# Fitting an Antibody to a Helical Face of a Universal Stress Protein

A lysine projected from a helix of the target, a universal stress protein from Vibrionales, offering a positive charge beside a patch of aromatic and aliphatic side chains. An antibody Fv, made of heavy and light variable domains, was modeled against this surface.

Target sequence: MKYKHILVALDLSKESYILIDRAVSIAELTNAKVSFIHVDGTHGEIYPELVDIKSEPERKPLNEPSNTWLAEFQQYTDFPIESFWVGTGDLSNKVSMVVAENGIELIVCGHHHDFLSNIISYSRPLIQHSPIDILVVPLTS

Starting Fv: VH: QITLKESGPTLVKPTQTLTLTCTFSGFSSGDDSFDASWIRQPPGKALEWLASIYADDLKLYNPSLKSRLTVTKDTSKNQVVLTMTNMDPVDTATYYCARDTYDVFAYWGQGTLVTVSS VL: DIQMTQSPSSLSTSVGDRVTITCRASQDPIKYLAWYQQKPGKAPKLLIYDTTKLHSGVASRFSGSGSGTDFTFTISSLQPEDVATYFCQQSGPRPDTFGQGTKLEIK

Folding the sequences together gives this model.
């Protein structure tokens, strides 16, 4: 199985470093491109478009704390990142847009288990509706 | 009760490589986490985070020092090892290892003072 | 890097007094703020984690509060054994950063 372009769905937390590392390892083995996506769903869809902060680095699409995490993830890896899409609203819908427009063949995302609460995983909507192969990385806390 | 102890040289010459070992002991039953961080404190100055290593092979480095740092783990010896290259007198500090628990440092070693001078 | 600025840098007060120390972050830390006590020649001791939560075995006279970029550490009634340097720590995007410390003394 070959992947030419891998999309990493990032949450704004330290657990996203593992997702980046895993995706880069696969990309090195398959000579694939890697892109990132983050979708802020906490306030619903504020604007309909995705912003590629790699191509428009002056754009600050989220609040200051969130944009600080986005900047951190951009500088974390030496592996070249093709695009970093940022949007608001529904993760599954925005990922579907990116997959359709960019030939994404693998999505890498996390799944967090919390045995003491009913916290909804950032990636659950994506897993239920993914149009392509998805690699789910179990995350521990 | 978990305890941590730093070991390694206390005097290093400029340009040499520092290697420090953190040994974990006193684990309670069922608690085998070796998630650890290295933190230093220059005399009279603020603490500075250096590196962290986690059970899932994640290694994080302070971006300002990344080219000089390597952190590794030997679970068979209950040890975490920090290597810092090209030491300079400004790196003189007390070096601590600490257990990294939910991004807080509740358990610390006693620290080891490393002096870098000719 | 998120810079942590503490005030005051030193404080001298009497046993029984209320002590207040503040920490200001240059940006909102997304995840975590903690407070530590450090006595000369000793490793730091965790007092408060997650902004307000008292670490196990820590006296109830210690407390923390705050949100956004402004955080406060309080000792409700200063005791002789509380003479130390106190500092905050944020954990968010790399690197973790620490305040420069507040040296607390008794008159």
């Amino acid at each position: 199985m070959k992947y030419k372009h891998i999309l990493v769905a990032l949450d704004l937390s330290k657990e996203s470093y593992i997702l980046i590392d895993r995706a880069v390892s696969i990309a090195e083995l398959t000579n694939a491109k890697v892109s990132f996506i983050h979708v802020d769903g906490t306030h619903g869809e504020i604007y309909p478009e995705l912003v590629d902060i790699k191509s428009e680095p002056e754009r600050k699409p989220l609040n200051e704390p969130s944009n600080t995490w986005l900047a951190e993830f951009q500088q974390y890896t030496d592996f070249p990142i093709e695009s970093f899409w940022v949007g608001t609203g529904d993760l599954s819908n925005k990922v579907s847009m990116v997959v359709a427009e960019n030939g994404i063949e693998l999505i890498v995302c996390g799944h967090h288990h919390d045995f003491l609460s009913n916290i909804i995983s950032y990636s659950r909507p994506l897993i239920q509706h993914s149009p392509i192969d998805i690699l789910v990385v179990p995350l521990t806390s | 009760q978990i305890t941590l102890k730093e070991s390694g040289p206390t005097l290093v010459k400029p340009t040499q490589t520092l290697t420090l070992t953190c040994t974990f002991s006193g684990f309670s039953s069922g608690d085998d986490s070796f998630d650890a961080s290295w933190i230093r404190q220059p005399p009279g100055k603020a603490l500075e985070w250096l590196a962290s290593i986690y059970a899932d092979d994640l290694k994080l480095y302070n971006p300002s020092l990344k080219s000089r740092l390597t952190v590794t783990k030997d679970t068979s010896k209950n040890q975490v090892v920090l290597t810092m290259t090209n030491m300079d007198p400004v790196d003189t500090a007390t070096y601590y290892c600490a257990r990294d628990t939910y991004d807080v440092f509740a358990y610390w070693g006693q620290g080891t003072l490393v002096t870098v001078s000719s | 890097d998120i810079q942590m600025t503490q005030s005051p840098s030193s404080l001298s007060t009497s046993v029984g007094d209320r002590v207040t120390i503040t920490c200001r972050a240059s940006q909102d830390p997304i995840k975590y703020l903690a407070w530590y006590q450090q006595k000369p020649g000793k490793a730091p001791k965790l007092l408060i984690y997650d902004t307000t939560k008292l670490h196990s075995g820590v006296a109830s006279r210690f407390s923390g509060s705050g949100s956004g970029t402004d955080f406060t550490f309080t000792i409700s009634s200063l005791q002789p054994e509380d003479v130390a340097t106190y500092f905050c720590q944020q954990s968010g995007p790399r690197p973790d950063t620490f305040g420069q410390g507040t040296k607390l003394e008794i008159k």

Every structure here was computed rather than measured, so each effect on binding should be read as a prediction. Antibody residues carry the prefix H: or L: for the heavy or light chain, and target residues carry none. Numbering runs sequentially along each chain rather than following an antibody scheme.

In the starting model, that lysine, Lys14, formed salt bridges with H:Asp103 and L:Asp96 and a hydrogen bond with L:Ser91. Among the antibody's binding loops, CDR-H2 lay against Tyr17 and Ile18, CDR-L3 reached Tyr17, Trp69, Glu72 and Tyr76, and CDR-L1 met Pro65. Each step made one or more substitutions in the parent sequence, meaning the best design so far, and was ranked against it.

## CDR-H2 and the Lys14 helix

Step 1 made H:Ala55→Ile, at a position with no consistent target contact. The variant ranked worse, and its placement on the target was uncertain. A bulky, branched side chain may have disturbed the shape of the loop.

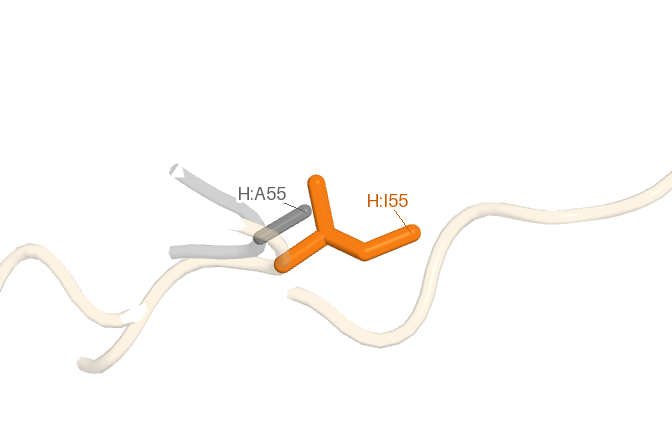
H:Ala55→Ile is overlaid on the parent pose with the old side chain gray and the new one orange; target residues, blue in close-ups, are too distant to appear here. Only one of the repeated predictions is pictured each time, with dashes for its possible hydrogen bonds; the discussion ignores those that don't recur across predictions.

In step 2, H:Leu58→Arg replaced a leucine that rested against Tyr17 and Ile18. This ranked worse, with no reliable binding geometry. A charged guanidinium group was probably a poor match for those largely nonpolar neighbors.

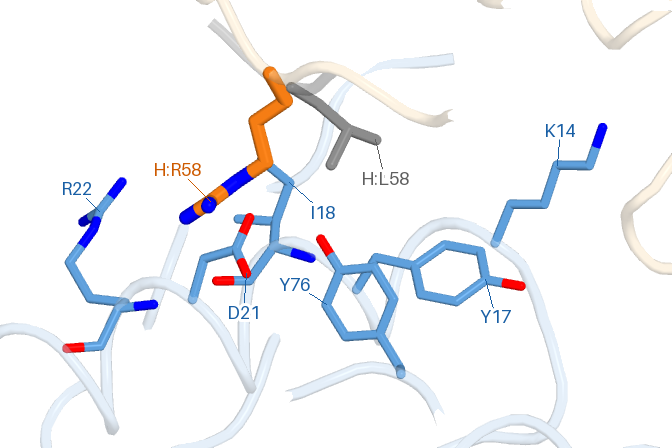
H:Leu58→Arg is overlaid on the parent pose near Tyr17, Ile18, Asp21 and Arg22.

Step 3, H:Tyr54→Glu, put an acid in place of a tyrosine that only grazed Lys14. The result was a worse ranking and a complex too uncertain to interpret. Any attraction to the lysine apparently failed to make up for the lost ring, which may have supported the loop.

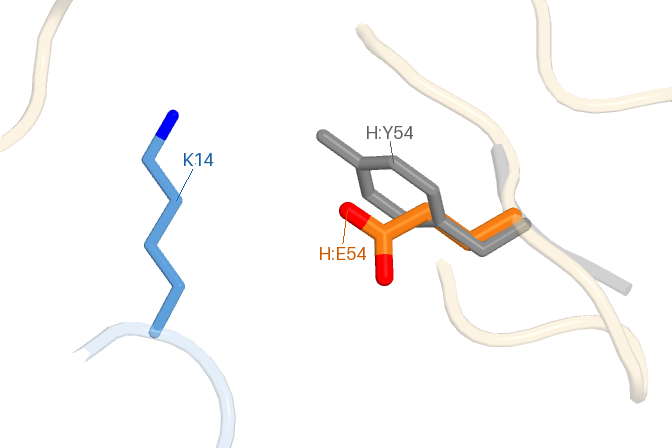
H:Tyr54→Glu is superimposed on the parent pose beside Lys14.

## CDR-L3 and the neighboring loops

L:Pro93 sat against Trp69 and Glu72, and step 4 tested L:Pro93→Tyr. The design ranked worse and had no well-defined position on the target. Proline restricts the backbone, so its replacement may have loosened CDR-L3 as well as crowding the interface.

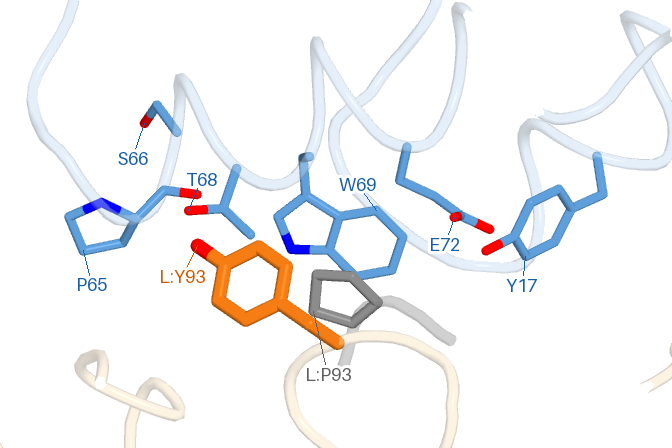
L:Pro93→Tyr is overlaid on the parent pose among Tyr17, Pro65, Trp69 and Glu72.

Step 5, still working from the starting design, made H:Asp35→Asn in CDR-H1, where the aspartate had no lasting contact with the target. It ranked better and became the parent sequence. The asparagine made no lasting contact either, and the salt bridge from H:Asp103 to Lys14 disappeared, so the contacts did not explain the gain. Removing a charge while keeping the shape may have suited the antibody's own structure.

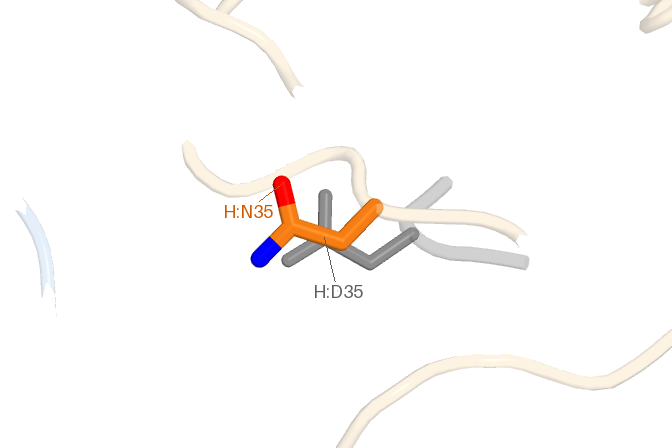
H:Asp35→Asn is shown with no target residue near enough to draw.

Step 6 introduced H:Asp103→Gln in CDR-H3, whose aspartate now lacked a stable partner on the target. The variant ranked far worse and could not be placed reliably. No direct contact accounted for so large a penalty in this background.

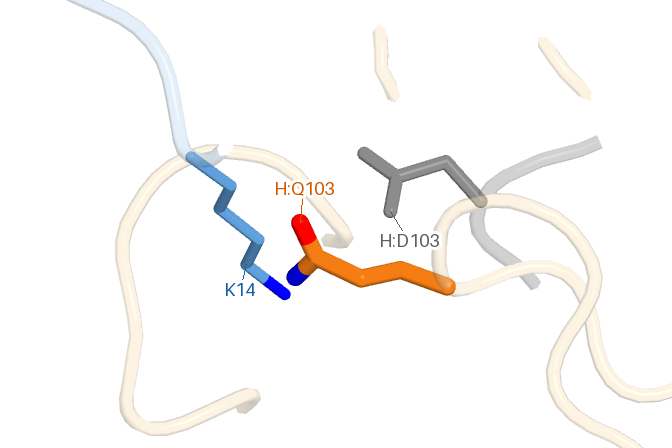
H:Asp103→Gln is overlaid on the parent pose near Lys14.

In step 7, L:Arg94→Leu replaced an arginine that lay along Tyr17, Glu72 and Tyr76 and formed a salt bridge with Glu72. Leucine ranked far worse, leaving the binding mode unresolved. Arginine likely did two jobs, covering the aromatic rings with its long side chain and pairing its charge with the glutamate. Leucine had neither the reach nor the charge.

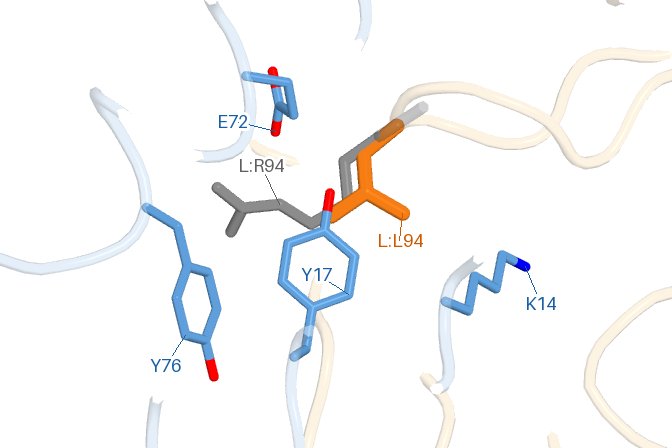
L:Arg94→Leu is shown with Lys14, Tyr17, Glu72 and Tyr76.

Step 8 combined H:Leu58→Phe, L:Gly92→Ala and L:Asp96→Ile. The leucine had contacted Tyr17 and Ile18, the glycine had brushed Lys14 and Trp69, and the aspartate had formed a salt bridge with Lys14. Together they ranked far worse, and no dependable complex emerged. Depriving Lys14 of its countercharge was a plausible cause, although the three effects could not be separated.

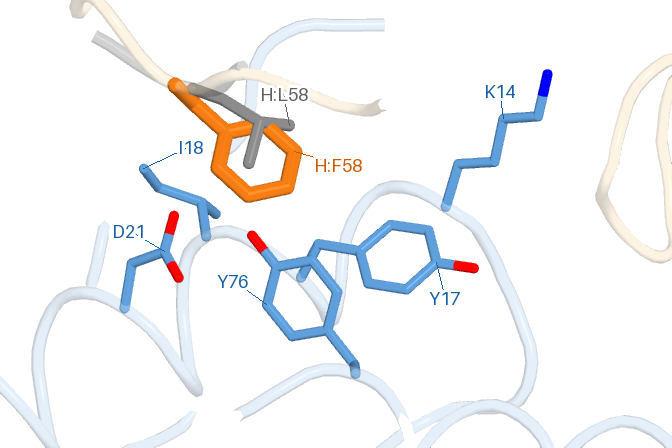
H:Leu58→Phe is superimposed on the parent pose near Tyr17, Ile18 and Tyr76.

Step 9 made H:Leu60→Asn, L:Asp28→Leu and L:Arg94→Leu. In the parent sequence, H:Leu60 touched Tyr17 and Tyr76, L:Asp28 touched Pro65, and L:Arg94 held its aromatic contacts and its salt bridge to Glu72. This set ranked far worse, again without a trustworthy pose. The arginine substitution had been very costly by itself, so little could be inferred about the other two.

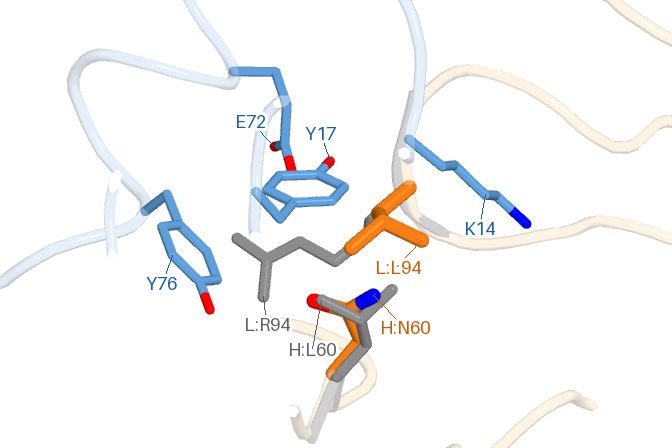
L:Arg94→Leu and H:Leu60→Asn are overlaid on the parent pose beside Lys14, Tyr17, Glu72 and Tyr76.

## The Ile18 patch and its surroundings

Step 10 brought together H:Asp56→Tyr, L:Ile30→Tyr and L:Pro95→Thr. The aspartate had only skimmed Ile18, Arg22, Pro138 and Thr140, while the other two residues had no persistent target contact. The combination ranked far better, and all three substitutions were carried forward.

The antibody shifted on the target. H:Tyr56 settled against Ile18 and Val137 and hydrogen-bonded to the backbone of Pro138, L:Tyr30 met Leu12 and Pro65, and L:Thr95 lightly touched Lys14. Elsewhere, H:Asn35 now lay against Thr140 and hydrogen-bonded to it, and H:Leu60 exchanged Tyr17 for Lys14. L:Gln27 lost a hydrogen bond to Thr68, and L:Pro29 parted from Pro65. The tyrosines plausibly helped by covering nonpolar surface at the edges of the site, but no single substitution could be given the credit.

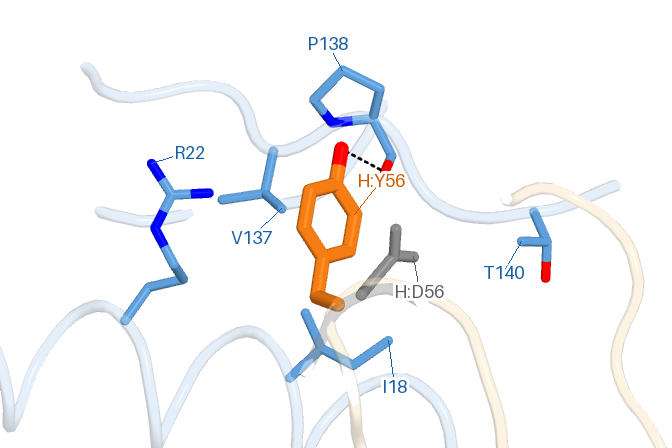
H:Asp56→Tyr is shown with Ile18, Arg22, Val137, Pro138 and Thr140.

In step 11, H:Leu58→Tyr revisited the leucine, which still rested on Tyr17 and Ile18. The variant ranked far worse. Yet the tyrosine kept both neighbors and added Tyr76, while H:Tyr54 gained contact with Glu15 and Ile18, so the contacts alone did not explain the drop. The position may have preferred a compact aliphatic side chain, which would also fit the arginine and phenylalanine variants.

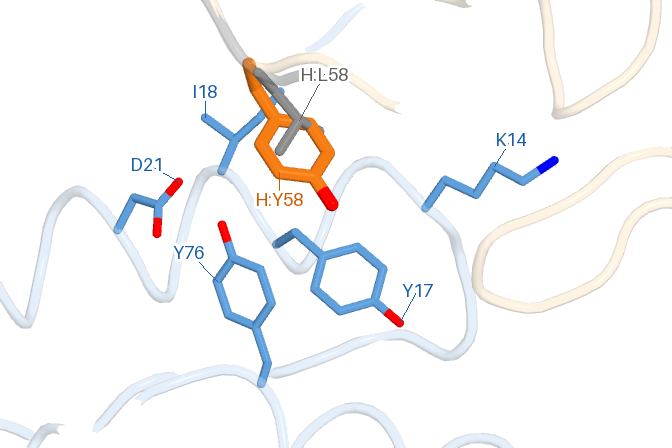
H:Leu58→Tyr is shown among Lys14, Tyr17, Ile18, Asp21 and Tyr76.

## Around Lys14

Step 12 combined H:Leu60→Tyr, L:Ser91→Tyr and L:Thr95→Val. All three original residues bordered Lys14: the leucine pressed against it, the serine hydrogen-bonded to it and the threonine grazed it. The design ranked far worse, and its orientation was uncertain. The new rings may have crowded the lysine while removing its serine partner, though the blame could not be apportioned.

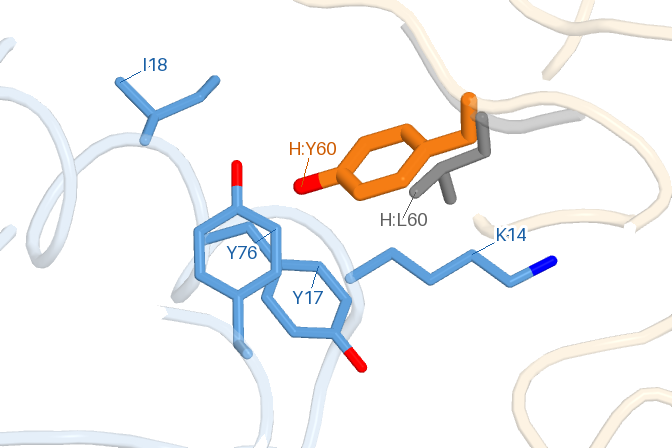
H:Leu60→Tyr is overlaid on the parent pose near Lys14, Tyr17, Ile18 and Tyr76.

Step 13 made H:Leu60→Glu, L:Pro93→Phe and L:Asp96→Tyr. The leucine had flanked Lys14 and the aspartate had paired with its charge, while the proline had touched Trp69 and Glu72 and hydrogen-bonded through its backbone to Tyr17. A far worse ranking followed, with no credible geometry to inspect. The result agreed with earlier losses involving L:Pro93 and L:Asp96, but isolated neither.

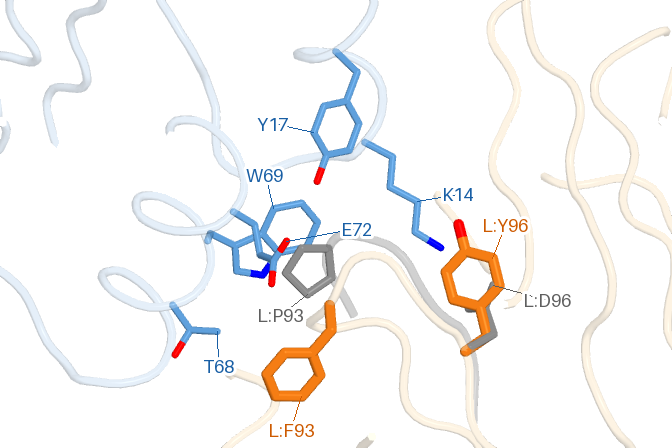
L:Pro93→Phe and L:Asp96→Tyr are superimposed on the parent pose with Lys14, Tyr17, Trp69 and Glu72.

Step 14 applied H:Asp103→Gln to the current parent sequence, in which the aspartate made only glancing contact with Lys14. This time the substitution ranked better, and it was kept. H:Gln103 lay against Ser13, H:Tyr56 gained contact with Arg22, and H:Asn35 no longer rested on Thr140. The shift in step 10 had perhaps brought Ser13 within reach of the longer, neutral side chain. Comparison with step 6 showed that the effect of a substitution could reverse when the surrounding sequence changed.

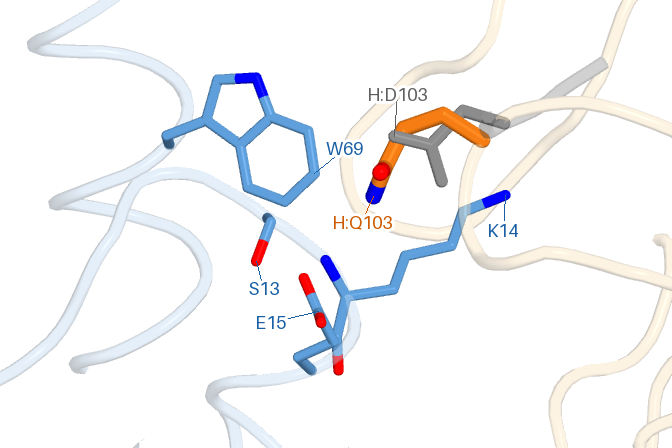
H:Asp103→Gln is shown with Ser13, Lys14, Glu15 and Trp69.

## From Thr140 to the center of the site

In step 15, H:Ser33→Asp altered a CDR-H1 serine that just reached Thr140. It ranked about the same and was not retained. The aspartate sat more fully against Thr140, while H:Tyr56 formed a hydrogen bond to the Pro138 backbone but stopped leaning on Arg22. These gains and losses may have canceled.

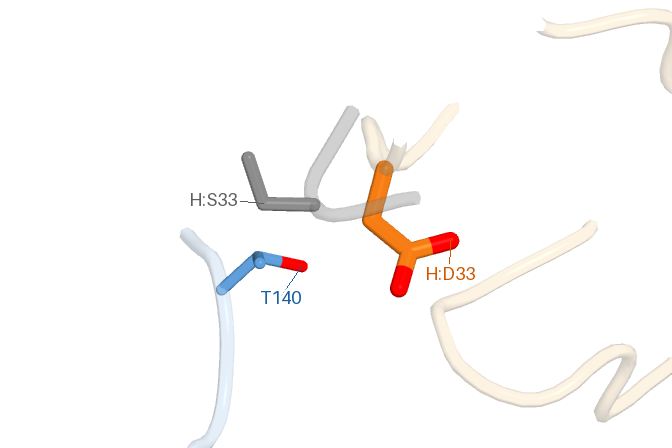
H:Ser33→Asp is shown beside Thr140.

Step 16 tested H:Val104→Ser at a CDR-H3 position without a regular target partner. The ranking was essentially unchanged, and the parent sequence stood. The serine found no partner either. H:Tyr102 gained a hydrogen bond to the Thr140 backbone and L:Tyr30 reached Trp69, while H:Leu58 lost Tyr76, apparently with little net effect.

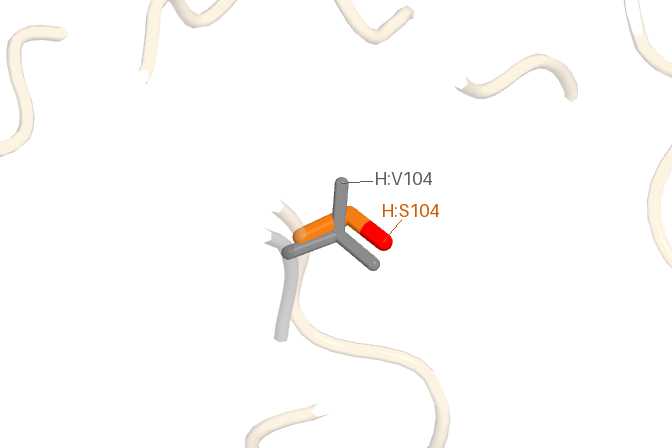
H:Val104→Ser is shown with no target residue within drawing distance.

Step 17, L:Ser91→Glu, replaced the serine that hydrogen-bonded to Lys14. The variant ranked far worse and was set aside. The antibody shifted, the glutamate made no sustained target contact, H:Tyr56 stopped resting on Arg22, and H:Leu58 lost Tyr76. Opposite charges pair only when geometry permits, and this space probably fitted a small hydroxyl-bearing residue better than glutamate or the tyrosine of step 12.

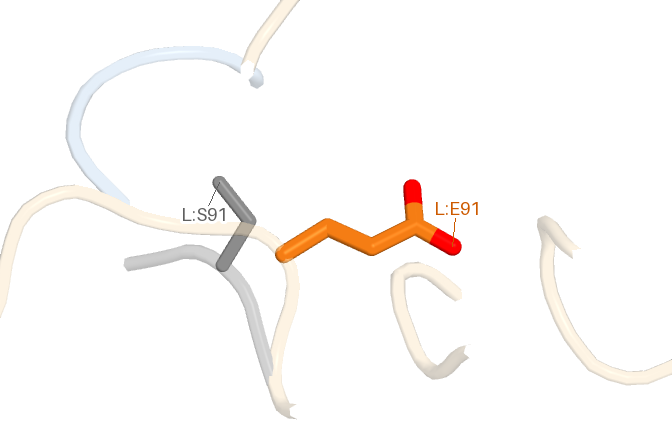
L:Ser91→Glu is shown with the parent antibody laid onto the new pose and no target residue close enough to draw.

## The whole interface

The best design was the product of step 14, which ranked far better than the start and had a confidently predicted interface. It carried H:Asp35→Asn, H:Asp56→Tyr, H:Asp103→Gln, L:Ile30→Tyr and L:Pro95→Thr.

Final Fv: VH: QITLKESGPTLVKPTQTLTLTCTFSGFSSGDDSFNASWIRQPPGKALEWLASIYAYDLKLYNPSLKSRLTVTKDTSKNQVVLTMTNMDPVDTATYYCARDTYQVFAYWGQGTLVTVSS VL: DIQMTQSPSSLSTSVGDRVTITCRASQDPYKYLAWYQQKPGKAPKLLIYDTTKLHSGVASRFSGSGSGTDFTFTISSLQPEDVATYFCQQSGPRTDTFGQGTKLEIK

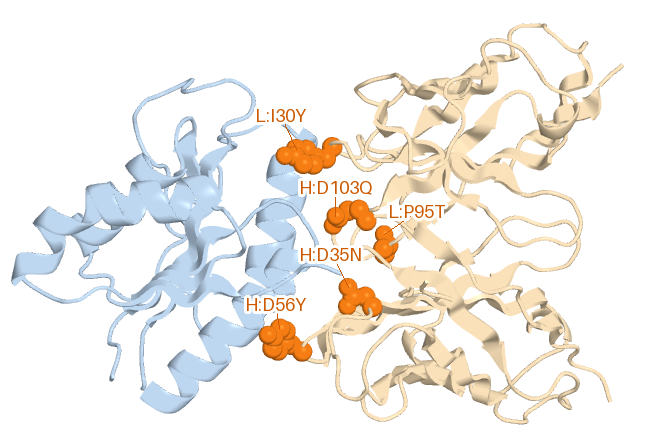
The final complex is shown with the target pale blue, the antibody pale orange and the side chains that differ from the start as orange spheres.

The predictions favored a close-fitting site for Lys14, with a small hydrogen-bonding residue at L:Ser91, a countercharge at L:Asp96, and H:Leu60 and H:Tyr102 alongside. The evidence for L:Asp96 and H:Leu60 came only from contacts and combined substitutions, and H:Tyr102 was never varied. On the adjoining helical surface, the models favored a compact aliphatic residue at H:Leu58 against Tyr17 and Ile18, a rigid L:Pro93 against Trp69, and a long positive side chain at L:Arg94 for Glu72 and Tyr76.

At the margins, the preferred design placed aromatic H:Tyr56 against Ile18, Arg22 and Val137, and L:Tyr30 against Leu12, both introduced together with L:Thr95. Neutral amides were favored at H:Asn35 and, only after that group was in place, at H:Gln103. The predictions argued against enlarging H:Ala55, H:Leu58, L:Ser91 or L:Pro93, removing the light chain's salt bridges, or replacing H:Tyr54 or L:Ser91 with an acid merely because a lysine lay nearby.